The target is a GP-PDE domain-containing protein from Helicobacter. Its binding site is a patch of helices and loops, with hydrophobic side chains bordered by polar and charged ones.

Target sequence: MIIIGYYPIVSESFSKISDIEGIDNTQGLVWFDSSDDKMFFLSRFCLQNNVPYAVKIENIKDLLIYANLKAKYVLLQKSPEKYQKIAETYLLDTKILYIIEEIEEIEEIAKMGIDGVIFEQVLC

Starting design, a 66-residue minibinder with three helices: QSRSEAIRDFTRRYRQAEAAGASEAELQRLQEEALPQFVAVNEREQRQGPPPGDNSRFARMARANQ

Predicted starting complex, target first:
Amino acid sequence: MIIIGYYPIVSESFSKISDIEGIDNTQGLVWFDSSDDKMFFLSRFCLQNNVPYAVKIENIKDLLIYANLKAKYVLLQKSPEKYQKIAETYLLDTKILYIIEEIEEIEEIAKMGIDGVIFEQVLC
Amino acid sequence: QSRSEAIRDFTRRYRQAEAAGASEAELQRLQEEALPQFVAVNEREQRQGPPPGDNSRFARMARANQ
Repeated sequence: MIIIGYYPIVSESFSKISDIEGIDNTQGLVWFDSSDDKMFFLSRFCLQNNVPYAVKIENIKDLLIYANLKAKYVLLQKSPEKYQKIAETYLLDTKILYIIEEIEEIEEIAKMGIDGVIFEQVLC
Repeated sequence: QSRSEAIRDFTRRYRQAEAAGASEAELQRLQEEALPQFVAVNEREQRQGPPPGDNSRFARMARANQ
């Protein structure tokens, strides 16, 4: 299981953008909300310019689209088990990160077989 | 023109068009015209390295791939 943002574990930092201009001022993995990715310009730019990125998504359609656009991670707030089943069915390379607040949540998420978790404070 | 300058120029043009009420088709056209330009700069920097004195994130990424 991938664990991002828990003290004993060395993990990636994340840097939010809302446009391609923001990339220059980032140090962490570029990430954005899918609602900010108008006509998939941010995701296509990142793919075509070799910028690894993550995207926070709200639906299964976007999981499939962003996996084809080579997102490193998708970030979820709800129903991680539904997304994970689809990712495994289609053998997607994109990994699912479920957003958590407390370490005590990890056991239940691990029992669902989810790729990973990310602590909400990493995304702030 | 550096990559960072090209990105800023595109972002300004896009925001200006959006504020002027450009259609989604026109905004998409601006994006489609810009993407090959950004790809061309990226490929050149992968071959030749970034310009001297360029300390942008893209330059740091290009140097890390050397």

The target's Ile20, Ile23, Phe41, Phe45 and Val51 form the hydrophobic part of the site. Around them lie acidic Asp19, Glu21 and Asp24, a loop running through Thr26 to Gly28, and Arg44, Gln48 and Asn49.

All structures and outcomes here are computed, with nothing measured in a laboratory. Each step makes one or two replacements in the parent, the best binder so far, and is judged against it.

## Step 1: Leu35→Val

Leu35, in the binder's second helix, rests against the target's Phe41 and Phe45. With valine there, the design is predicted to bind more weakly, so leucine stays. Valine only grazes Phe41 and the target's Gln48, and is probably too short to fill the space beside the aromatic rings.

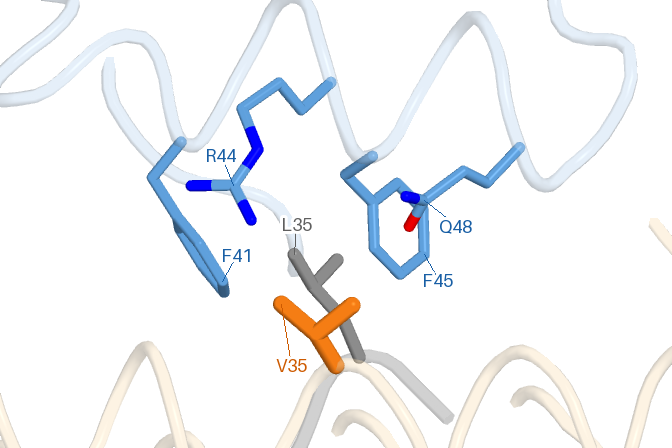
Leu35→Val, with the old side chain in gray, the new one in orange and target Phe41, Arg44, Phe45 and Gln48 in blue. Here and below, any dashes link polar atoms that lie close in one sampled model; some don't hold up in repeat predictions, and the text doesn't count them.

## Step 2: Arg8→His and Phe58→Arg

Arg8 in the first helix lies against target Glu21, while Phe58 in the third contacts target Ile23, Phe45 and Val51. The modelled interaction gets weaker, and neither replacement is kept. His8 hydrogen-bonds to Glu21, but Arg58 leaves the hydrophobic patch and merely brushes target Asp24. Lost aromatic packing is the likely cost, although the pair does not isolate it.

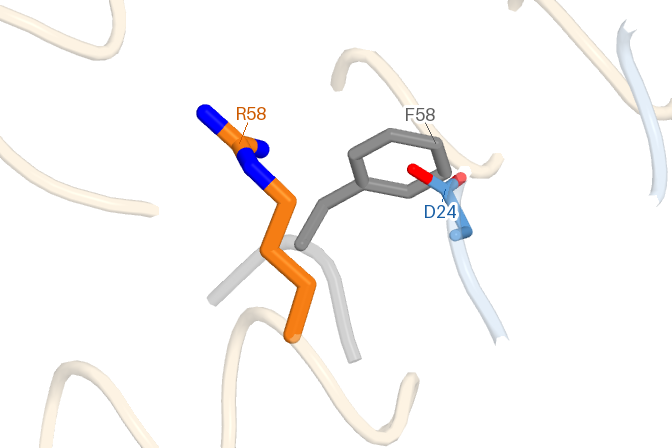
Phe58→Arg near target Asp24, with the old binder laid onto the new pose.

## Step 3: Ser4→Glu and Phe38→Tyr

Ser4 in the first helix hydrogen-bonds to target Asp24, and Phe38 in the second sits on target Ile20 and Phe45. Predicted affinity falls, leaving the parent unchanged. Tyrosine keeps the same packing partners, whereas Glu4 finds no stable contact. Trading a hydrogen bond for a negative charge near Asp24 may be responsible, though the tyrosine hydroxyl could also contribute.

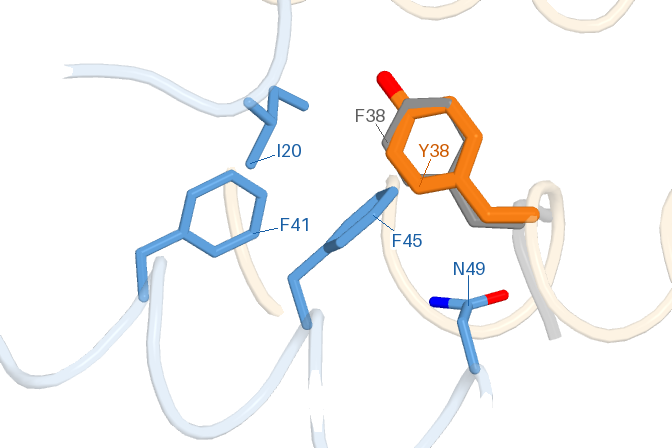
Phe38→Tyr beside target Ile20, Phe41, Phe45 and Asn49.

## Step 4: Arg3→Lys and Asn42→Ser

Both positions lie near target Asn49: Arg3 just reaches it from the first helix, and Asn42 leans on it from the second. This variant is predicted to bind much more tightly and becomes the parent. Lys3 now hydrogen-bonds to Asn49, while Ser42 hardly meets it. Elsewhere, binder Arg57 gains a hydrogen bond between its backbone and that of target Asp24, and binder Met61 reaches target Asn50. The smaller side chains may let the binder settle better around Asn49, but neither can take the credit alone.

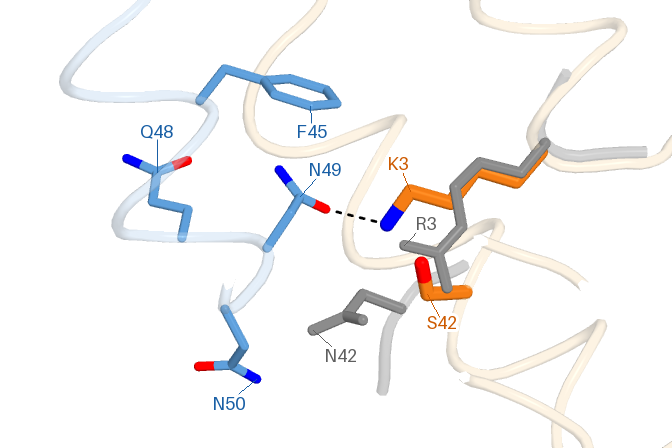
Arg3→Lys and Asn42→Ser with target Phe45, Gln48, Asn49 and Asn50.

## Step 5: Thr11→Val

Thr11, in the first helix, contacts target Glu21. Predicted affinity falls sharply with valine, and threonine is retained. Val11 makes only glancing contact with target Ile20 and Glu21, and the contacts just gained by binder Arg57 and Met61 disappear. The two side chains are similar in shape, which suggests that a hydroxyl suits this acidic edge better than a methyl group.

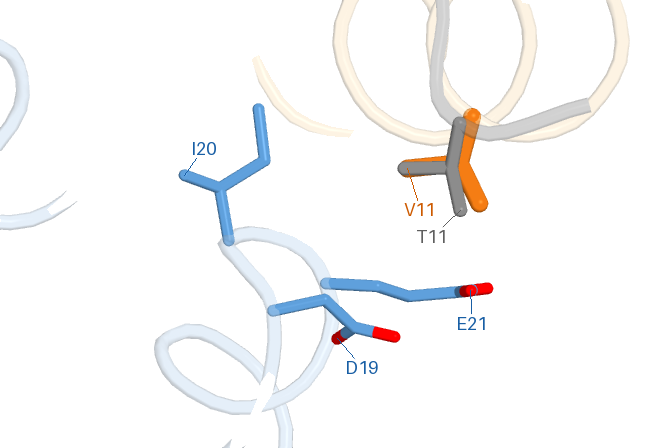
Thr11→Val next to target Asp19, Ile20 and Glu21.

## Step 6: Lys3→Glu

This replacement reverses the charge of Lys3, which hydrogen-bonds to target Asn49. The modelled interaction gets far weaker, so the parent stands. The variant cannot be placed reliably on the target, leaving no contacts to interpret. Repulsion from the target's nearby Asp24 is one possible cause.

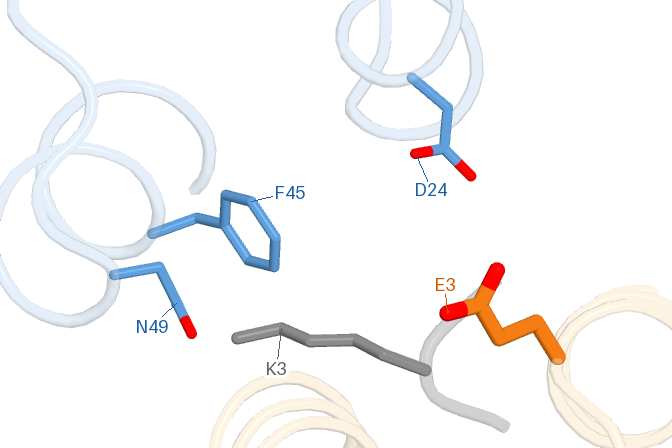
Lys3→Glu laid onto the parent's pose, with target Asp24, Phe45 and Asn49.

## Step 7: Glu33→Arg

Glu33 sits in the second helix and has no lasting contact with the target. Predicted affinity is about the same with arginine, and the replacement is not carried forward. Arg33 finds no partner either, so the charge reversal is probably tolerated because it lies outside the interface.

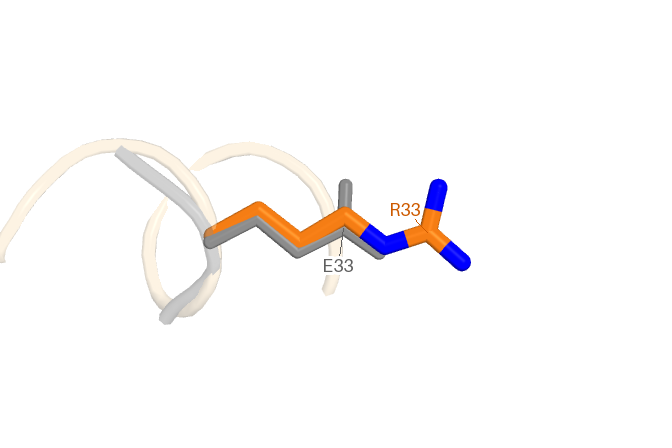
Glu33→Arg, with no target residue close enough to be drawn.

## Step 8: Glu24→Arg and Glu32→Pro

In the binder's second helix, Glu24 lightly touches target Met39, and Glu32 forms a salt bridge with target Arg44. The variant is predicted to bind much more weakly and is set aside. Its position on the target is too uncertain to assign contacts. Proline cannot form the salt bridge and tends to disrupt helices, making it the likelier cause, but Arg24 is not tested separately.

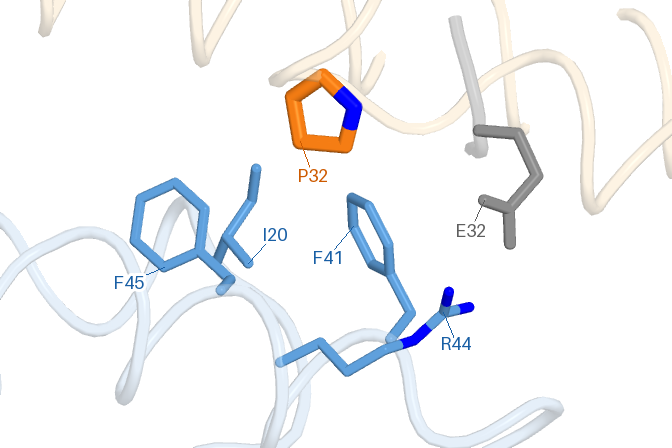
Glu32→Pro laid onto the parent's pose, with target Ile20, Phe41, Arg44 and Phe45.

## Step 9: Lys3→Met

Lys3, the hydrogen-bond partner of target Asn49, gives way to an uncharged side chain of similar length. Predicted affinity rises, making this design the parent. Met3 gives up the hydrogen bond and lies against target Phe45. Binder Val39 and Arg57 pick up contacts with target Gln48 and Val51 respectively, while binder Phe58 loses target Ile23. Nonpolar packing on the Phe45 ring may be worth more than a hydrogen bond that competes with water.

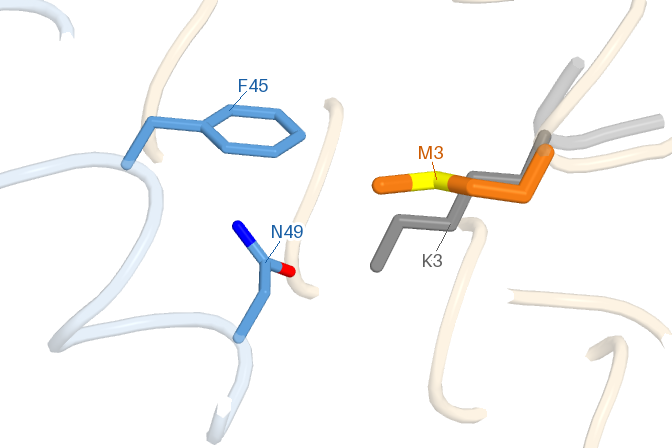
Lys3→Met beside target Phe45 and Asn49.

## Step 10: Met3→Ile

Met3 contacts target Phe45, and isoleucine offers similar hydrophobicity in a different shape. The modelled interaction gets weaker, so methionine remains. Ile3 has no steady hold on the target, and binder Ile7 and Ser56 lose their contacts with target Asp24. Hydrophobicity alone seems insufficient here, as the shorter, branched side chain probably cannot reach the ring.

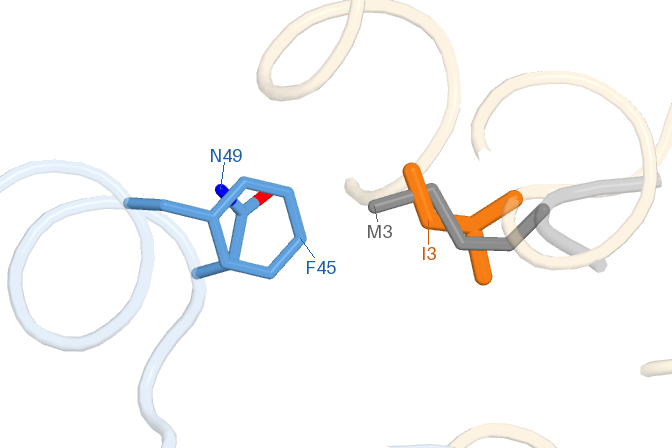
Met3→Ile beside target Phe45 and Asn49.

## Step 11: Arg57→His

From the third helix, Arg57 hydrogen-bonds to the target's backbone at Ile23, Thr26 and Gly28 and to the Thr26 side chain, while its own backbone bonds to target Asp24. With histidine, predicted affinity falls steeply, and arginine is kept. His57 still touches Ile23 and Asp24 and bonds to Thr26, but the bonds to the target's backbone are gone. Histidine likely lacks the reach and the spread of hydrogen-bond donors that this loop accepts.

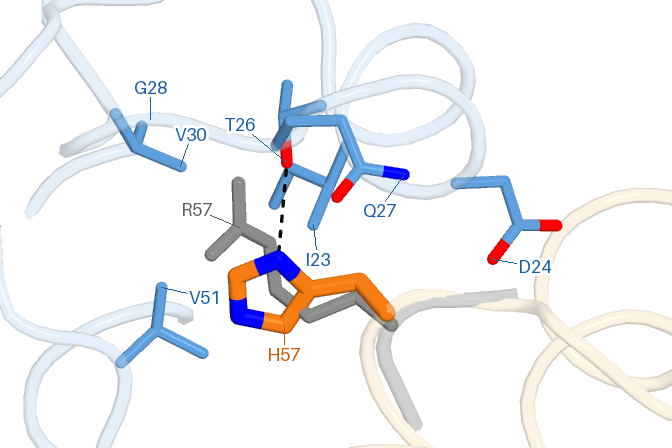
Arg57→His among target Ile23, Asp24, Thr26, Gln27, Gly28 and Val51.

## Step 12: Phe58→Ala

In the current parent, Phe58 nestles against target Asp24, Phe45, Asn49 and Val51, and its backbone hydrogen-bonds to Asp24. The alanine variant is predicted to bind far more weakly and is dropped. Ala58 retains only a faint contact with Asp24, and binder Met3 loses Phe45. Removing the ring probably leaves a gap that also loosens neighbouring contacts.

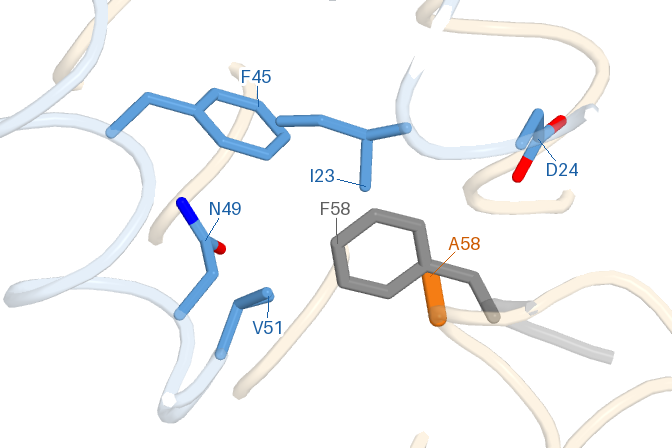
Phe58→Ala with target Ile23, Asp24, Phe45, Asn49 and Val51.

## Step 13: Arg15→His and Val39→Gln

Arg15 in the first helix forms salt bridges with target Asp19 and Glu21, and Val39 in the second touches target Gln48. Together the replacements make the modelled interaction weaker, and the parent is unchanged. His15 has no stable partner, while Gln39 only skims target Gln48 and Asn49. The lost salt bridges plausibly outweigh new contacts between binder Leu35 and Gln48, though the two replacements' effects cannot be separated.

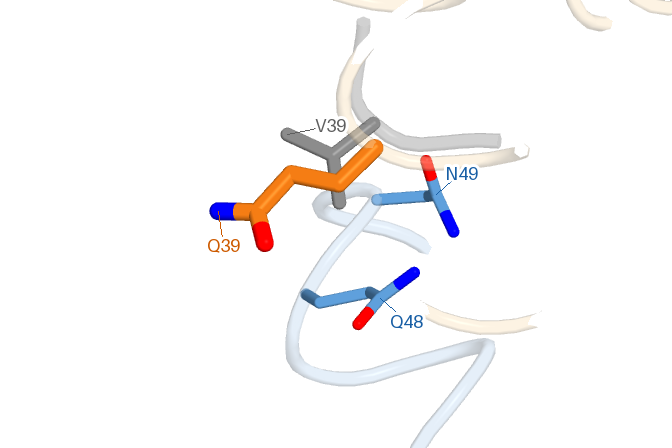
Val39→Gln near target Gln48 and Asn49.

## Step 14: Phe58→Leu

The ring of Phe58, which meets target Asp24, Phe45, Asn49 and Val51, is exchanged for a branched aliphatic group. Predicted affinity falls by a large margin, so phenylalanine stays. Leu58 contacts target Ile23, Asp24 and Phe45 and keeps the backbone hydrogen bond, but misses Asn49 and Val51. Taken with the alanine and arginine variants, this suggests that the spot favors a large, flat, nonpolar side chain.

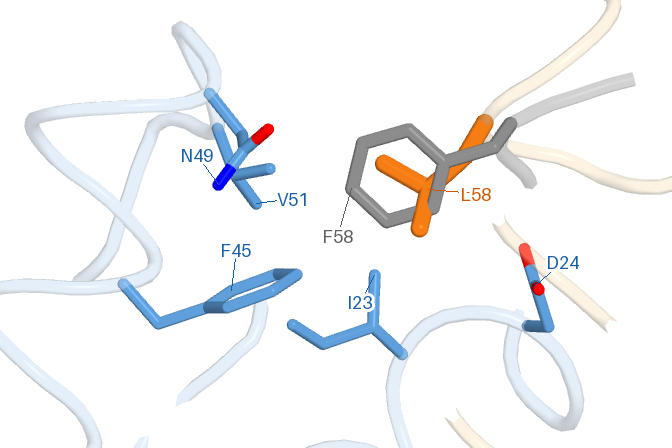
Phe58→Leu with target Ile23, Asp24, Phe45, Asn49 and Val51.

## Step 15: Arg8→Val and Arg57→Tyr

Arg8 now only grazes target Glu21, whereas Arg57 holds the target's loop through its hydrogen bonds. The design is predicted to bind more weakly, and neither replacement is adopted. Val8 remains marginal. Tyr57 lies against target Ile23 and Val51 and keeps a backbone hydrogen bond to target Asp24, but makes none to Thr26 or Gly28 in the loop. Its packing may partly offset those losses, although Val8's share is unknown.

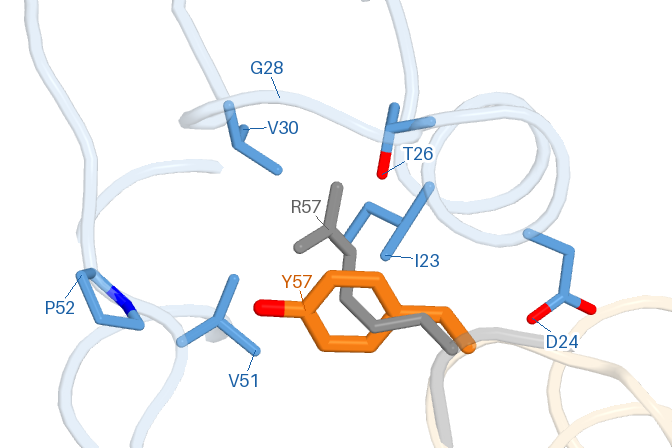
Arg57→Tyr among target Ile23, Asp24, Thr26, Gly28 and Val51.

## Step 16: Val39→Ser and Arg57→Ser

Serine takes the place of both Val39, which rests on target Gln48, and Arg57, which spans the target from Ile23 to Gly28. The modelled interaction gets much weaker, and the parent is retained. Ser39 hydrogen-bonds to Gln48. Ser57 bonds to the target's backbone at Asp24 and Thr26, but no longer reaches its Ile23, Gly28 or Val51. Losing arginine is probably the main cost, as in step 11, though Ser39 may add to it.

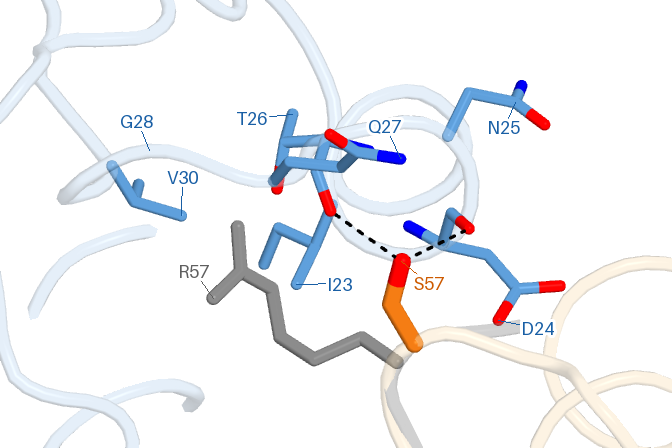
Arg57→Ser among target Ile23, Asp24, Thr26, Gln27 and Gly28.

## The best design and what the target wants

The best design comes from step 9. It differs from the start by Arg3→Met and Asn42→Ser and is predicted to bind much more tightly, with a confidently modelled interface.

Final sequence: QSMSEAIRDFTRRYRQAEAAGASEAELQRLQEEALPQFVAVSEREQRQGPPPGDNSRFARMARANQ

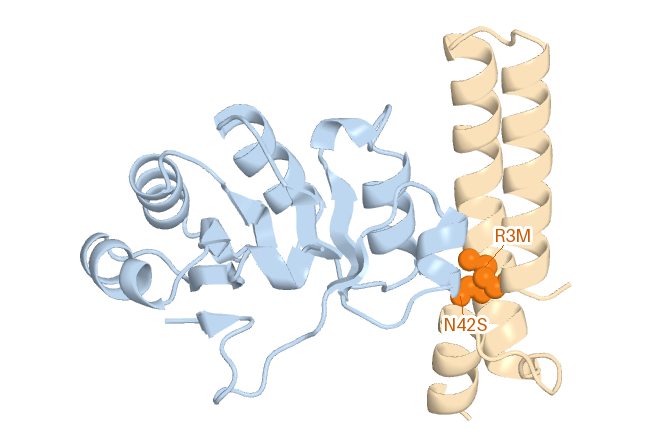
The whole final complex, with the target in pale blue, the binder in pale orange and the changed side chains, Met3 and Ser42, as orange spheres.

The predictions favor a binder that covers the target's hydrophobic patch with side chains large enough to reach it. That means an aromatic ring at binder position 58, leucine over valine at 35, and a long, flexible methionine at 3, all meeting target Phe45. Binder Ile7, Phe10 and Phe38 extend this surface over target Ile20. A small serine at 42 accompanies a large predicted gain, though its own contribution is untested.

Around that core, the predictions favor matched polar groups, especially Arg57 to bond with the target's loop backbone and Thr11 beside target Glu21. Paired replacements also suggest, less firmly, keeping binder Ser4 for target Asp24, binder Arg15 for target Asp19 and Glu21, and binder Glu32 for target Arg44. The modelled results argue against shrinking the core side chains, replacing Arg57, placing acidic residues near target Asp24 and, probably, putting proline within the second helix.